The target is small ribosomal subunit protein bS16, from bacteria.

Target sequence: MSVKLRLTRMGNKKRSFFRIVATNTASRRDGRPLEFLGYYNPQVSPADIKIDTDKVQKWMDLGAEMSDTVRSLMKQYAKKADA

Starting antibody Fv, numbered sequentially along each chain: VH: EVQLQQSGPELVKPGASVKMSCKASGYNFTYFDMHWVKQKPGQGLEWIGFIDPYDGSTKYNEKFKGKATLTSDKSSSTAYMELSSLTSKDSAVYYCARANLFSGTLGYWGQGTTLTVSS VL: DVLMTQTPLSLPVSLGDQASISCRSSQSLLQNNPFRGVEWYLQKPGQSPKLLIYKVSNRYSGVPDRFSGSGSGTDFTLKISRVEAEDLGVYYCFQDTKTPPTFGGGTKLEIK

Folding the sequences together gives this model.
């Protein structure tokens, strides 16, 4: 089973709010996720990002893939924590 | 499962250079920094630096600047470390280790490459 | 550089004993990043190091619950509640709070 970490949009194009989820790559993009990993809310300033980093790391250790957007978000989150 | 397979032992003369490899499998190579660690026989561990295989950026322990050069090849999922101007002080076991996503935590280690610099 | 001083250098034990290993840093390691903290590695004879504890007190996947980590600031401790034969080897503490990251000098856990 291949797993991908991706954003699932919860709002609309003008007011996007995102869930960060682990999904089976064989599933449709809107299918039921394997696990909820956090959220990204760009509608507030500064953007509200919450990530369960232990869950994310666990999936990555199992060989999960990330979308480019998720990879960027993970790097941003790690960097923000150092500030 | 995540595996890091390092190149075999090296026996070299002082003044030479050596390039050792660390082949990653079981994960997407570009997602994680690859760190390198030195261990002299019967002694402790010393951090050398890391490379981000996504863009090739590196960070070095000041002690190893000019001694170690870290590179990587995305197409072969392989990280490399070159050590130059070798002396007997460079004789050690060298490890590659994959950091986790959010910190320098080293969850996966290669088996080590033994370098012997002998005159 | 931050010096990580481990005591004792050698720790002889009988199987089933409690073991305690200390790591003291030359500078405070207090910091705001919740993903970092002193780590502990075990290197068994002939093997590469293995991660045991990260973020001061979190056990890595597959690590038995007889291992526990604690500490803050400059003083950190690894405890093993009941030493088993598979626990023998050299233990290293590690910090990645201050650049460069540094390891402790090691503590050899061995049979009395």
């Amino acid at each position: 089973m291949s797993v991908k970490l991706r954003l699932t949009r919860m709002g609309n194009k003008k007011r996007s709010f995102f869930r960060i989820v682990a999904t089976n790559t064989a599933s449709r993009r809107d299918g039921r996720p394997l696990e909820f990993l956090g959220y990204y809310n760009p509608q507030v300033s500064p953007a509200d990002i919450k990530i369960d980093t232990d869950k994310v790391q666990k999936w990555m250790d199992l060989g999960a893939e990330m979308s480019d957007t998720v990879r960027s978000l993970m790097k941003q989150y790690a960097k923000k924590a150092d500030a | 499962e995540v595996q890091l397979q390092q190149s075999g032992p090296e026996l070299v003369k002082p003044g030479a250079s050596v390039k050792m490899s660390c082949k990653a499998s079981g994960y997407n190579f570009t997602y994680f920094d690859m760190h390198w660690v030195k261990q002299k026989p019967g002694q402790g561990l010393e951090w050398i630096g890391f490379i981000d295989p996504y863009d090739g950026s590196t960070k070095y322990n000041e002690k190893f600047k000019g001694k170690a050069t870290l590179t990587s090849d995305k197409s072969s999922s392989t990280a490399y470390m070159e050590l130059s101007s070798l002396t007997s002080k460079d004789s050690a076991v060298y490890y590659c280790a994959r950091a986790n996503l959010f910190s320098g935590t080293l969850g996966y280690w290669g088996q080590g490459t033994t370098l012997t610099v002998s005159s | 550089d931050v010096l990580m001083t481990q005591t004792p250098l050698s720790l002889p034990v009988s199987l089933g004993d409690q073991a305690s290993i200390s790591c003291r840093s030359s500078q405070s390691l207090l910091q705001n990043n919740p993903f970092r903290g002193v780590e502990w590695y075990l290197q068994k004879p002939g093997q590469s190091p293995k991660l045991l504890i990260y973020k001061v007190s979190n056990r890595y996947s597959g690590v038995p619950d007889r291992f526990s980590g604690s500490g803050s600031g400059t003083d950190f401790t690894l405890k093993i509640s009941r030493v088993e034969a598979e626990d023998l080897g050299v233990y290293y503490c590690f910090q990645d709070t201050k650049t460069p990251p540094t390891f402790g000098g090691g503590t050899k856990l061995e049979i009395k």

All structures and binding outcomes here come from computation, and none has been measured.

## Heavy-chain 33 and 102

What follows from heavy-chain Asp33 to Glu and Phe102 to His? Asp33 forms a salt bridge with target Lys75, and Phe102 rests against target Thr53, Val56, Met74 and Tyr77.

Computed binding goes down from the starting design, which remains the template. No reliable pose emerges, but histidine may be too polar for this largely hydrophobic patch.

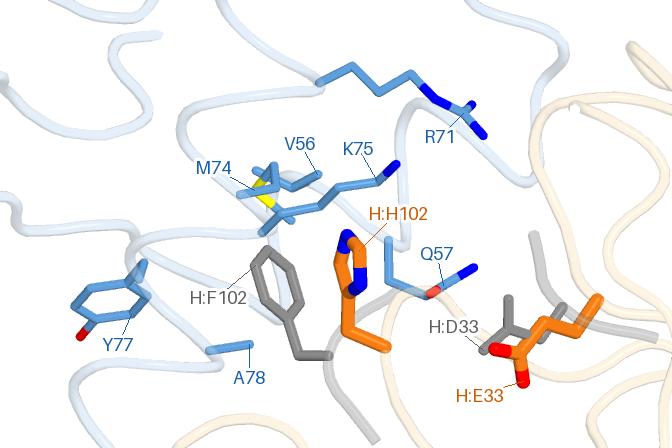
Heavy-chain Phe102 to His and Asp33 to Glu near target Met74, Lys75 and Tyr77, with old side chains gray, new ones orange and target residues blue. These views use one predicted model apiece and draw its polar contacts as dashes; the discussion ignores those that don't recur across predictions.

## Heavy-chain 101 and 102

How do heavy-chain Leu101 to Asn and Phe102 to Trp fare? Leu101, beside Phe102 in CDR-H3, touches target Met74 and hydrogen-bonds through its backbone to target Gln57.

The variant is a far poorer predicted binder, with no dependable placement. Asparagine's polarity or tryptophan's bulk could be responsible.

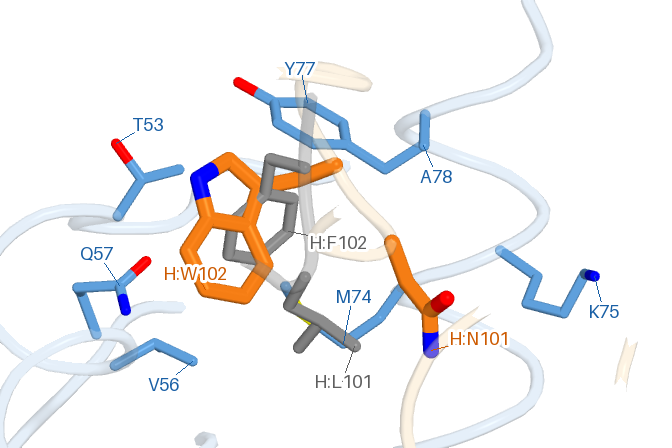
Heavy-chain Leu101 to Asn and Phe102 to Trp near target Gln57, Met74 and Tyr77.

## Heavy-chain 102 and 108

What about heavy-chain Phe102 to Leu with Tyr108 to Trp, which replaces a ring lying against target Asp61?

Computed binding drops sharply, and the pose is uncertain. Every Phe102 replacement has come with a second mutation, but together they suggest that this patch prefers phenylalanine's size and flat, nonpolar face.

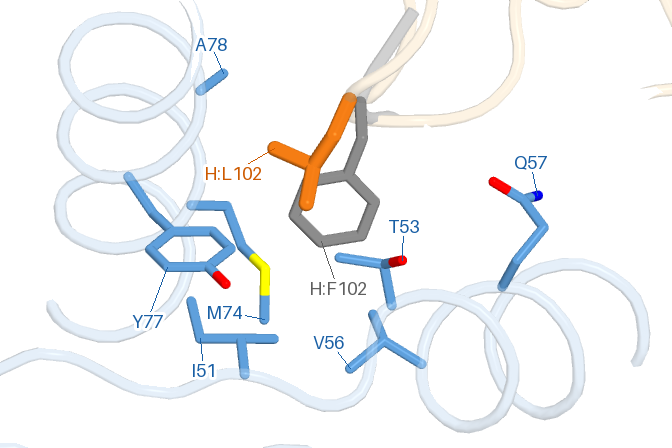
Heavy-chain Phe102 to Leu among target Thr53, Val56, Met74 and Tyr77.

## Heavy-chain 32, light-chain 36

What happens with heavy-chain Phe32 to Val and light-chain Arg36 to Tyr? Phe32 touches target Met60, while Arg36 pairs with target Asp82.

Predicted binding falls steeply, leaving no trustworthy pose. Valine may be too short, and tyrosine cannot form a salt bridge.

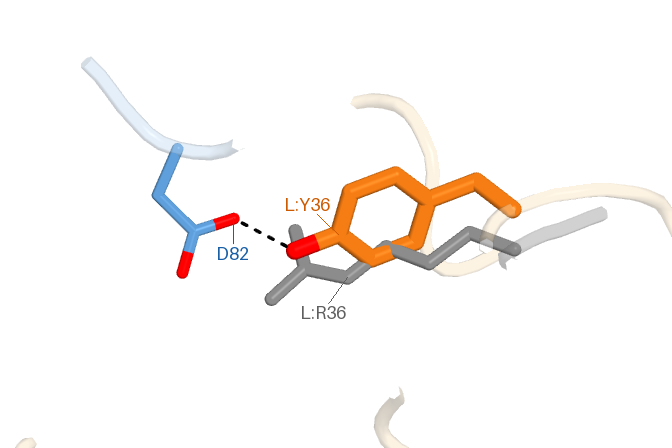
Light-chain Arg36 to Tyr beside target Asp82.

## Heavy-chain 31 and 33

What do heavy-chain Tyr31 to Lys and Asp33 to Asn do? Tyr31 lies across target Met60, Glu65 and Met66, hydrogen-bonding to Glu65 and the Met66 backbone. Asp33 pairs with target Lys75.

This is a much poorer predicted binder and cannot be placed with confidence. Losing the ring, the negative charge or both probably matters.

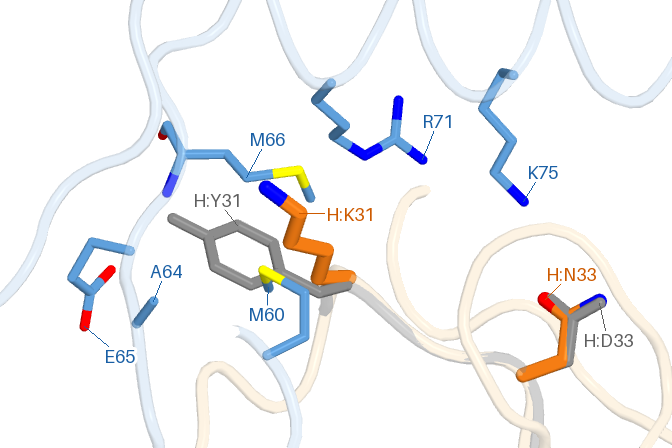
Heavy-chain Tyr31 to Lys and Asp33 to Asn, overlaid on the template's pose near target Glu65, Met66 and Lys75.

## Heavy-chain 32 and 100

How do heavy-chain Phe32 to Leu and Asn100 to His compare with the template? The old residues touch target Met60 and Gln57, respectively.

Computed binding goes up, and this variant becomes the template. His100 keeps the contact with Gln57, which Leu32 only grazes. The histidine ring may fit better there, though neither mutation can be credited alone.

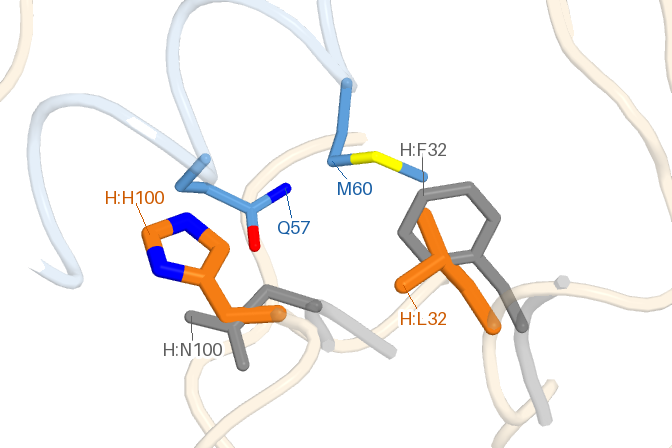
Heavy-chain Phe32 to Leu and Asn100 to His near target Gln57 and Met60.

## Heavy-chain 101, light-chain 36

What comes of heavy-chain Leu101 to Ile and light-chain Arg36 to Val? Leu101 meets target Gln57 and Met74, and Arg36 bridges to target Asp82.

The variant is a poorer predicted binder. Ile101 keeps leucine's contacts and adds target Met66, whereas Val36 has no lasting contact, making the lost salt bridge the likelier cause.

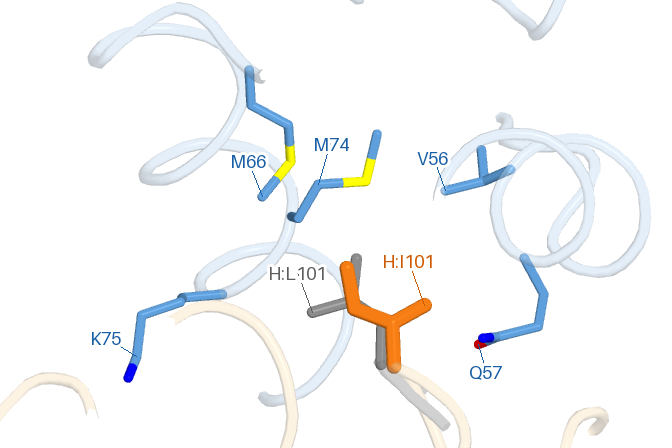
Heavy-chain Leu101 to Ile near target Gln57, Met66 and Met74.

## Heavy-chain 105, light-chain 32

What is the effect of heavy-chain Thr105 to Ser and light-chain Asn32 to Ser, where neither old residue steadily touches the target?

Computed binding rises, so both mutations join the template. Ser105 makes no steady contact, and Ser32 brushes target Ala81 and Asp82. Heavy-chain Leu32 and Leu101 now reach target Met60, while light-chain Lys55 loses a salt bridge to target Asp54. Smaller side chains may let the loops settle differently.

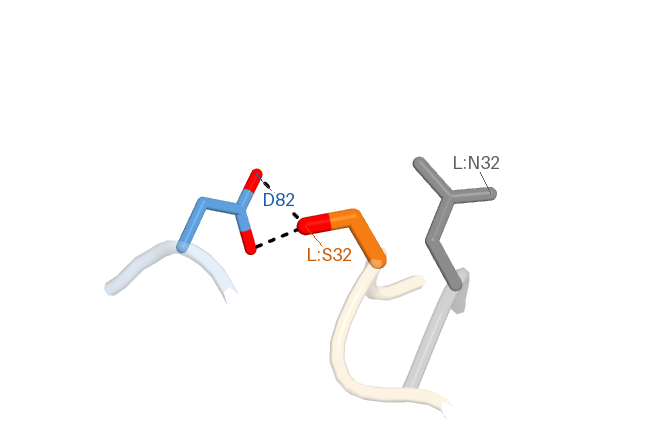
Light-chain Asn32 to Ser beside target Asp82.

## Heavy-chain 31, light-chain 33

How do heavy-chain Tyr31 to Arg and light-chain Asn33 to Thr perform? Tyr31 now spans target Met60, Glu65, Met66 and Arg71, and Asn33 touches target Ala81.

Computed binding goes down a long way. Arg31 keeps the hydrogen bond to the Met66 backbone but loses Glu65 and brings positive charge close to Arg71, while Thr33 hardly reaches Ala81. Repulsion plausibly contributes, despite salt bridges gained elsewhere.

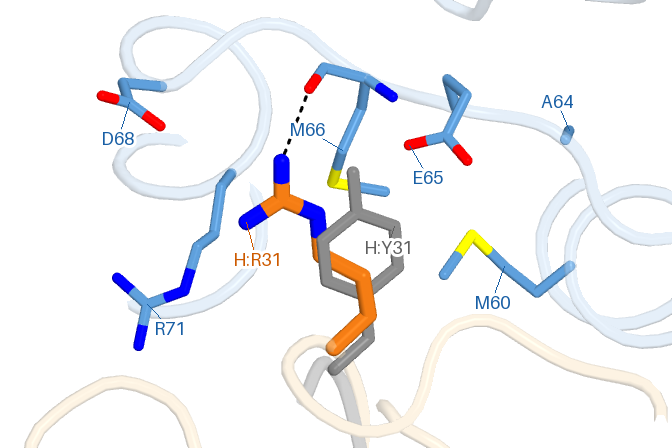
Heavy-chain Tyr31 to Arg near target Glu65, Met66 and Arg71.

## Heavy-chain 32, light-chain 35

What results from heavy-chain Leu32 to Val and light-chain Phe35 to Leu? Leu32 touches target Met60, and Phe35 covers target Thr53, Tyr77 and Ala78.

The result is a far poorer predicted binder. Val32 scarcely meets Met60, and Leu35 retains only Tyr77. The smaller side chains probably leave nonpolar surface uncovered.

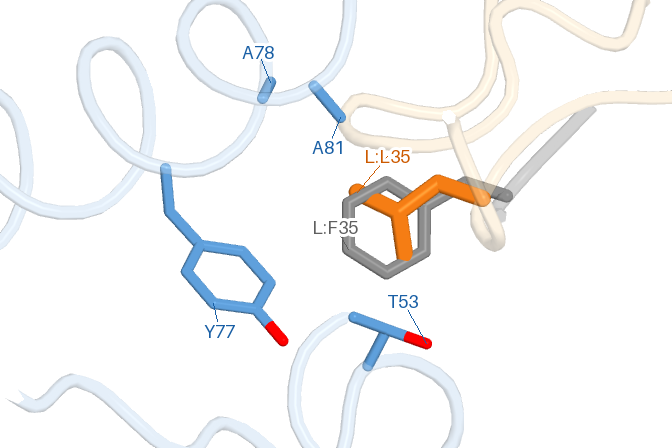
Light-chain Phe35 to Leu near target Thr53, Tyr77 and Ala78.

## Heavy-chain 30 and 107

What changes with heavy-chain Thr30 to Ile and Gly107 to Thr, both at positions without steady target contact?

This is a better predicted binder and becomes the template. Neither new residue settles against the target, so the effect is presumably indirect. Heavy-chain Asp33, Asp52 and Tyr54 gain polar links to target Lys75, Arg71 and Asp68, respectively. Meanwhile heavy-chain Asn28 and Tyr31 lose hydrogen bonds to target Glu65, and Leu32 leaves target Met60.

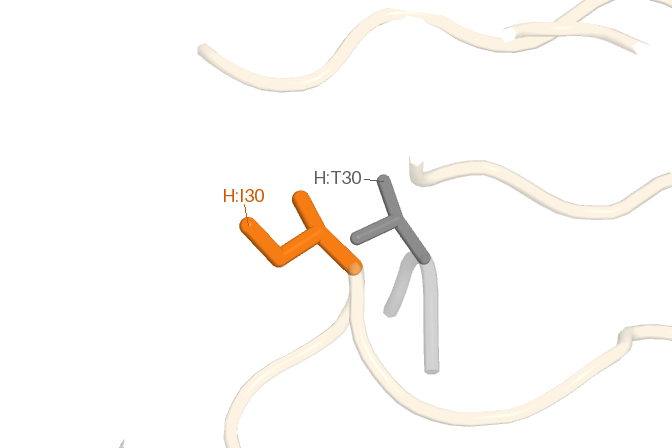
Heavy-chain Thr30 to Ile, with no target residue near enough to draw.

## Heavy-chain 98 and 100

What do heavy-chain Arg98 to Tyr and His100 to Ser bring? Arg98 forms a salt bridge with target Asp61, and His100 leans on target Gln57.

Computed binding declines. Tyr98 hydrogen-bonds to Gln57 and Asp61, and Ser100 still touches Gln57. Neutral hydrogen bonds may be a poor exchange for the charge pair.

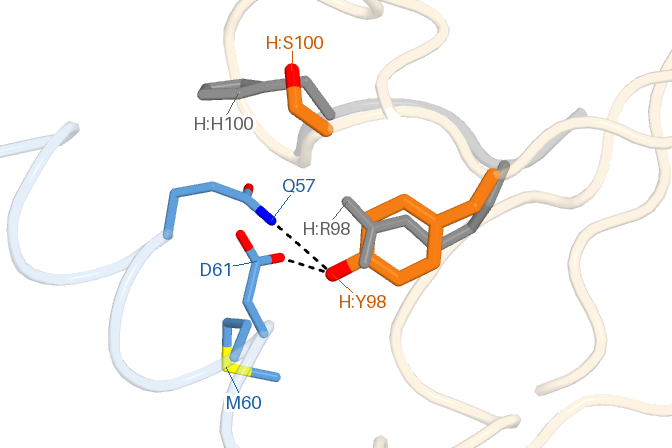
Heavy-chain Arg98 to Tyr and His100 to Ser near target Gln57 and Asp61.

## Heavy-chain 101, light-chain 35

How does heavy-chain Leu101 to His fare alongside light-chain Phe35 to Trp? Leu101 contacts target Gln57 and Met74, while Phe35 lies on target Thr53, Tyr77 and Ala78.

Predicted binding is much weaker. His101 adds target Met60, Lys75 and a hydrogen bond to the Met74 backbone, but Trp35 loses Ala78, as does light-chain Asn33. A polar ring among methionines may be costly, or tryptophan may disturb CDR-L1.

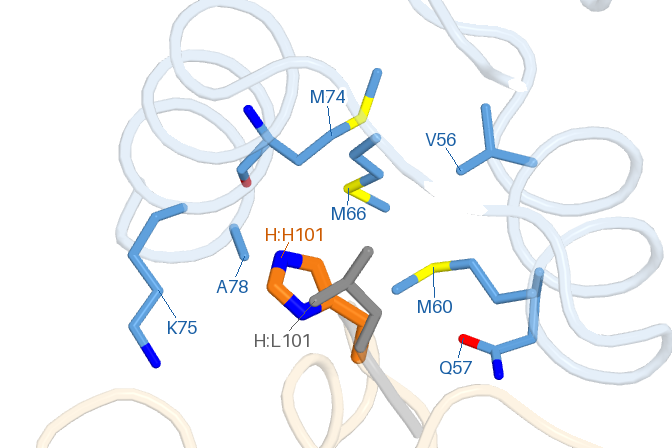
Heavy-chain Leu101 to His near target Met60, Met74 and Lys75.

## Heavy-chain 100, light-chain 30

What about heavy-chain His100 to Val and light-chain Leu30 to Pro? His100 touches target Gln57, and Leu30 has no steady partner.

Computed binding stays about level, and the template is kept. Val100 still meets Gln57, suggesting that histidine is not essential. Pro30 makes no steady contact, and gains and losses nearby may cancel.

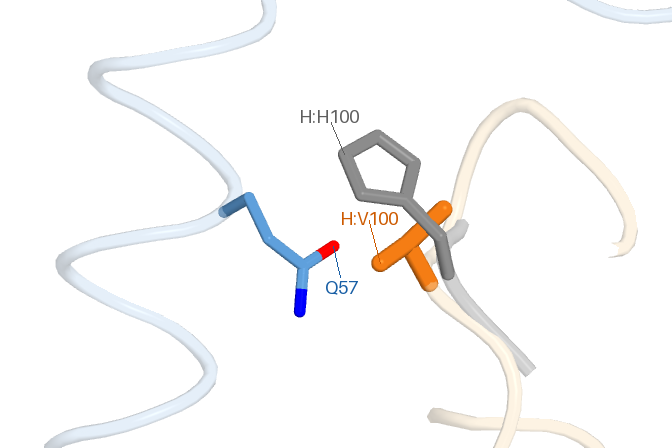
Heavy-chain His100 to Val beside target Gln57.

## Heavy-chain 31 and 98

What follows from heavy-chain Tyr31 to Phe and Arg98 to Ser? Tyr31 hydrogen-bonds to the backbone of target Met66, and Arg98 pairs with target Asp61.

Computed binding goes down sharply. Phe31 preserves the ring's packing but lacks the hydrogen bond, and Ser98 has no steady contact. Packing alone seems unable to make up for these polar links.

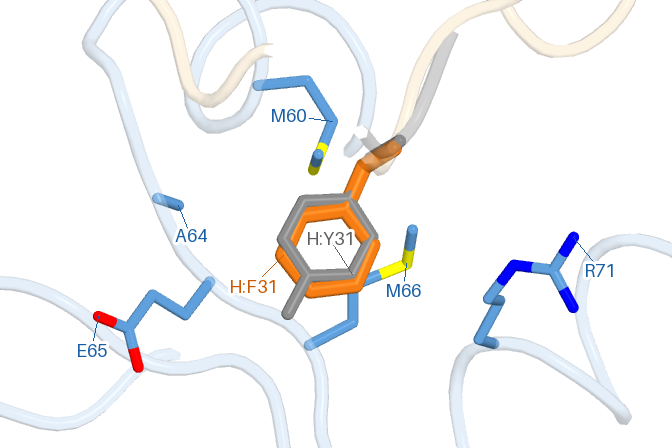
Heavy-chain Tyr31 to Phe near target Met60, Glu65, Met66 and Arg71.

## Heavy-chain 28 and 54

What happens with heavy-chain Asn28 to Arg and Tyr54 to Gln? Asn28 skims target Met60 and the Gly63 to Glu65 loop. Tyr54 hydrogen-bonds to target Asp68 and rests on Arg71.

The variant is a poorer predicted binder. Arg28 gains a salt bridge to Glu65, and Gln54 hydrogen-bonds to target Arg71 and Lys75. However, heavy-chain Asp33 and Asp52 lose their salt bridges to that basic patch, which probably outweighs the gains.

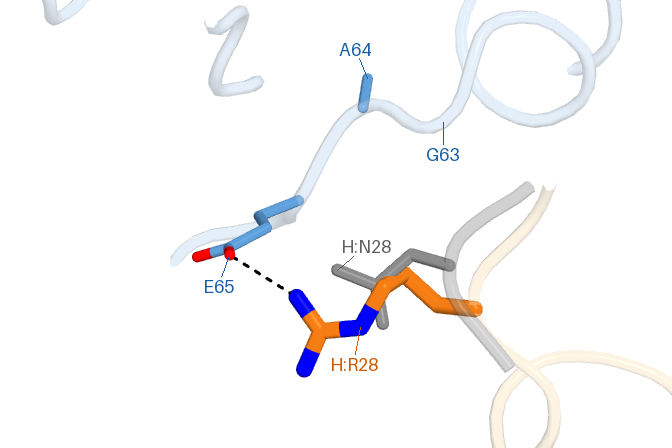
Heavy-chain Asn28 to Arg near target Gly63, Ala64 and Glu65.

## Heavy-chain 31, light-chain 33

How does heavy-chain Tyr31 to Arg behave when paired with light-chain Asn33 to Trp? Tyr31 reaches from target Met60 to Arg71, while Asn33 touches target Ala81 and hydrogen-bonds to the Ala78 backbone.

Computed binding falls far below the template's, without a credible pose. Arginine may again be repelled by Arg71, and tryptophan may crowd the helix.

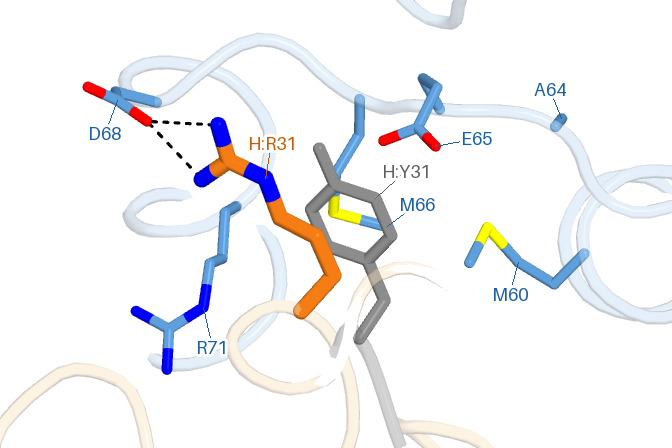
Heavy-chain Tyr31 to Arg near target Met66, Asp68 and Arg71.

## The resulting design

The best design carries heavy-chain Thr30 to Ile, Phe32 to Leu, Asn100 to His, Thr105 to Ser and Gly107 to Thr, plus light-chain Asn32 to Ser. It is a far better predicted binder than the start, with a confidently modelled interface.

Final sequence: VH: EVQLQQSGPELVKPGASVKMSCKASGYNFIYLDMHWVKQKPGQGLEWIGFIDPYDGSTKYNEKFKGKATLTSDKSSSTAYMELSSLTSKDSAVYYCARAHLFSGSLTYWGQGTTLTVSS VL: DVLMTQTPLSLPVSLGDQASISCRSSQSLLQSNPFRGVEWYLQKPGQSPKLLIYKVSNRYSGVPDRFSGSGSGTDFTLKISRVEAEDLGVYYCFQDTKTPPTFGGGTKLEIK

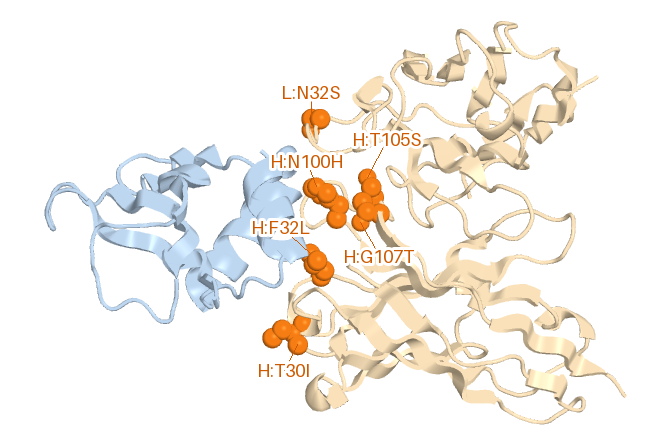
The final complex, with the target pale blue, the binder pale orange and mutated side chains as orange spheres.

The predictions favor nonpolar side chains against the target's helices: phenylalanine at heavy-chain 102 and light-chain 35, around target Tyr77, and leucine at heavy-chain 101, against target Met74. Heavy-chain 31 suits tyrosine, which both packs and hydrogen-bonds to the target's Met66 backbone. Small polar residues at light-chain 32 and 33 bond to the backbone of target Ala81 and Ala78.

Around this core, they favor complementary charges: heavy-chain Asp33 and Asp52 facing target Lys75 and Arg71, supported by heavy-chain Tyr54, and heavy-chain Arg98 facing target Asp61. Light-chain Arg36 also seems worth keeping, although its salt bridge is not among the final contacts.

Because mutations came in pairs, these preferences are inferences. The predictions argue against positive charge at heavy-chain 31, valine at heavy-chain 32, resizing the core phenylalanines and giving up the central salt bridges. The room for improvement appears at the margins and at heavy-chain 100, with the main contacts left in place.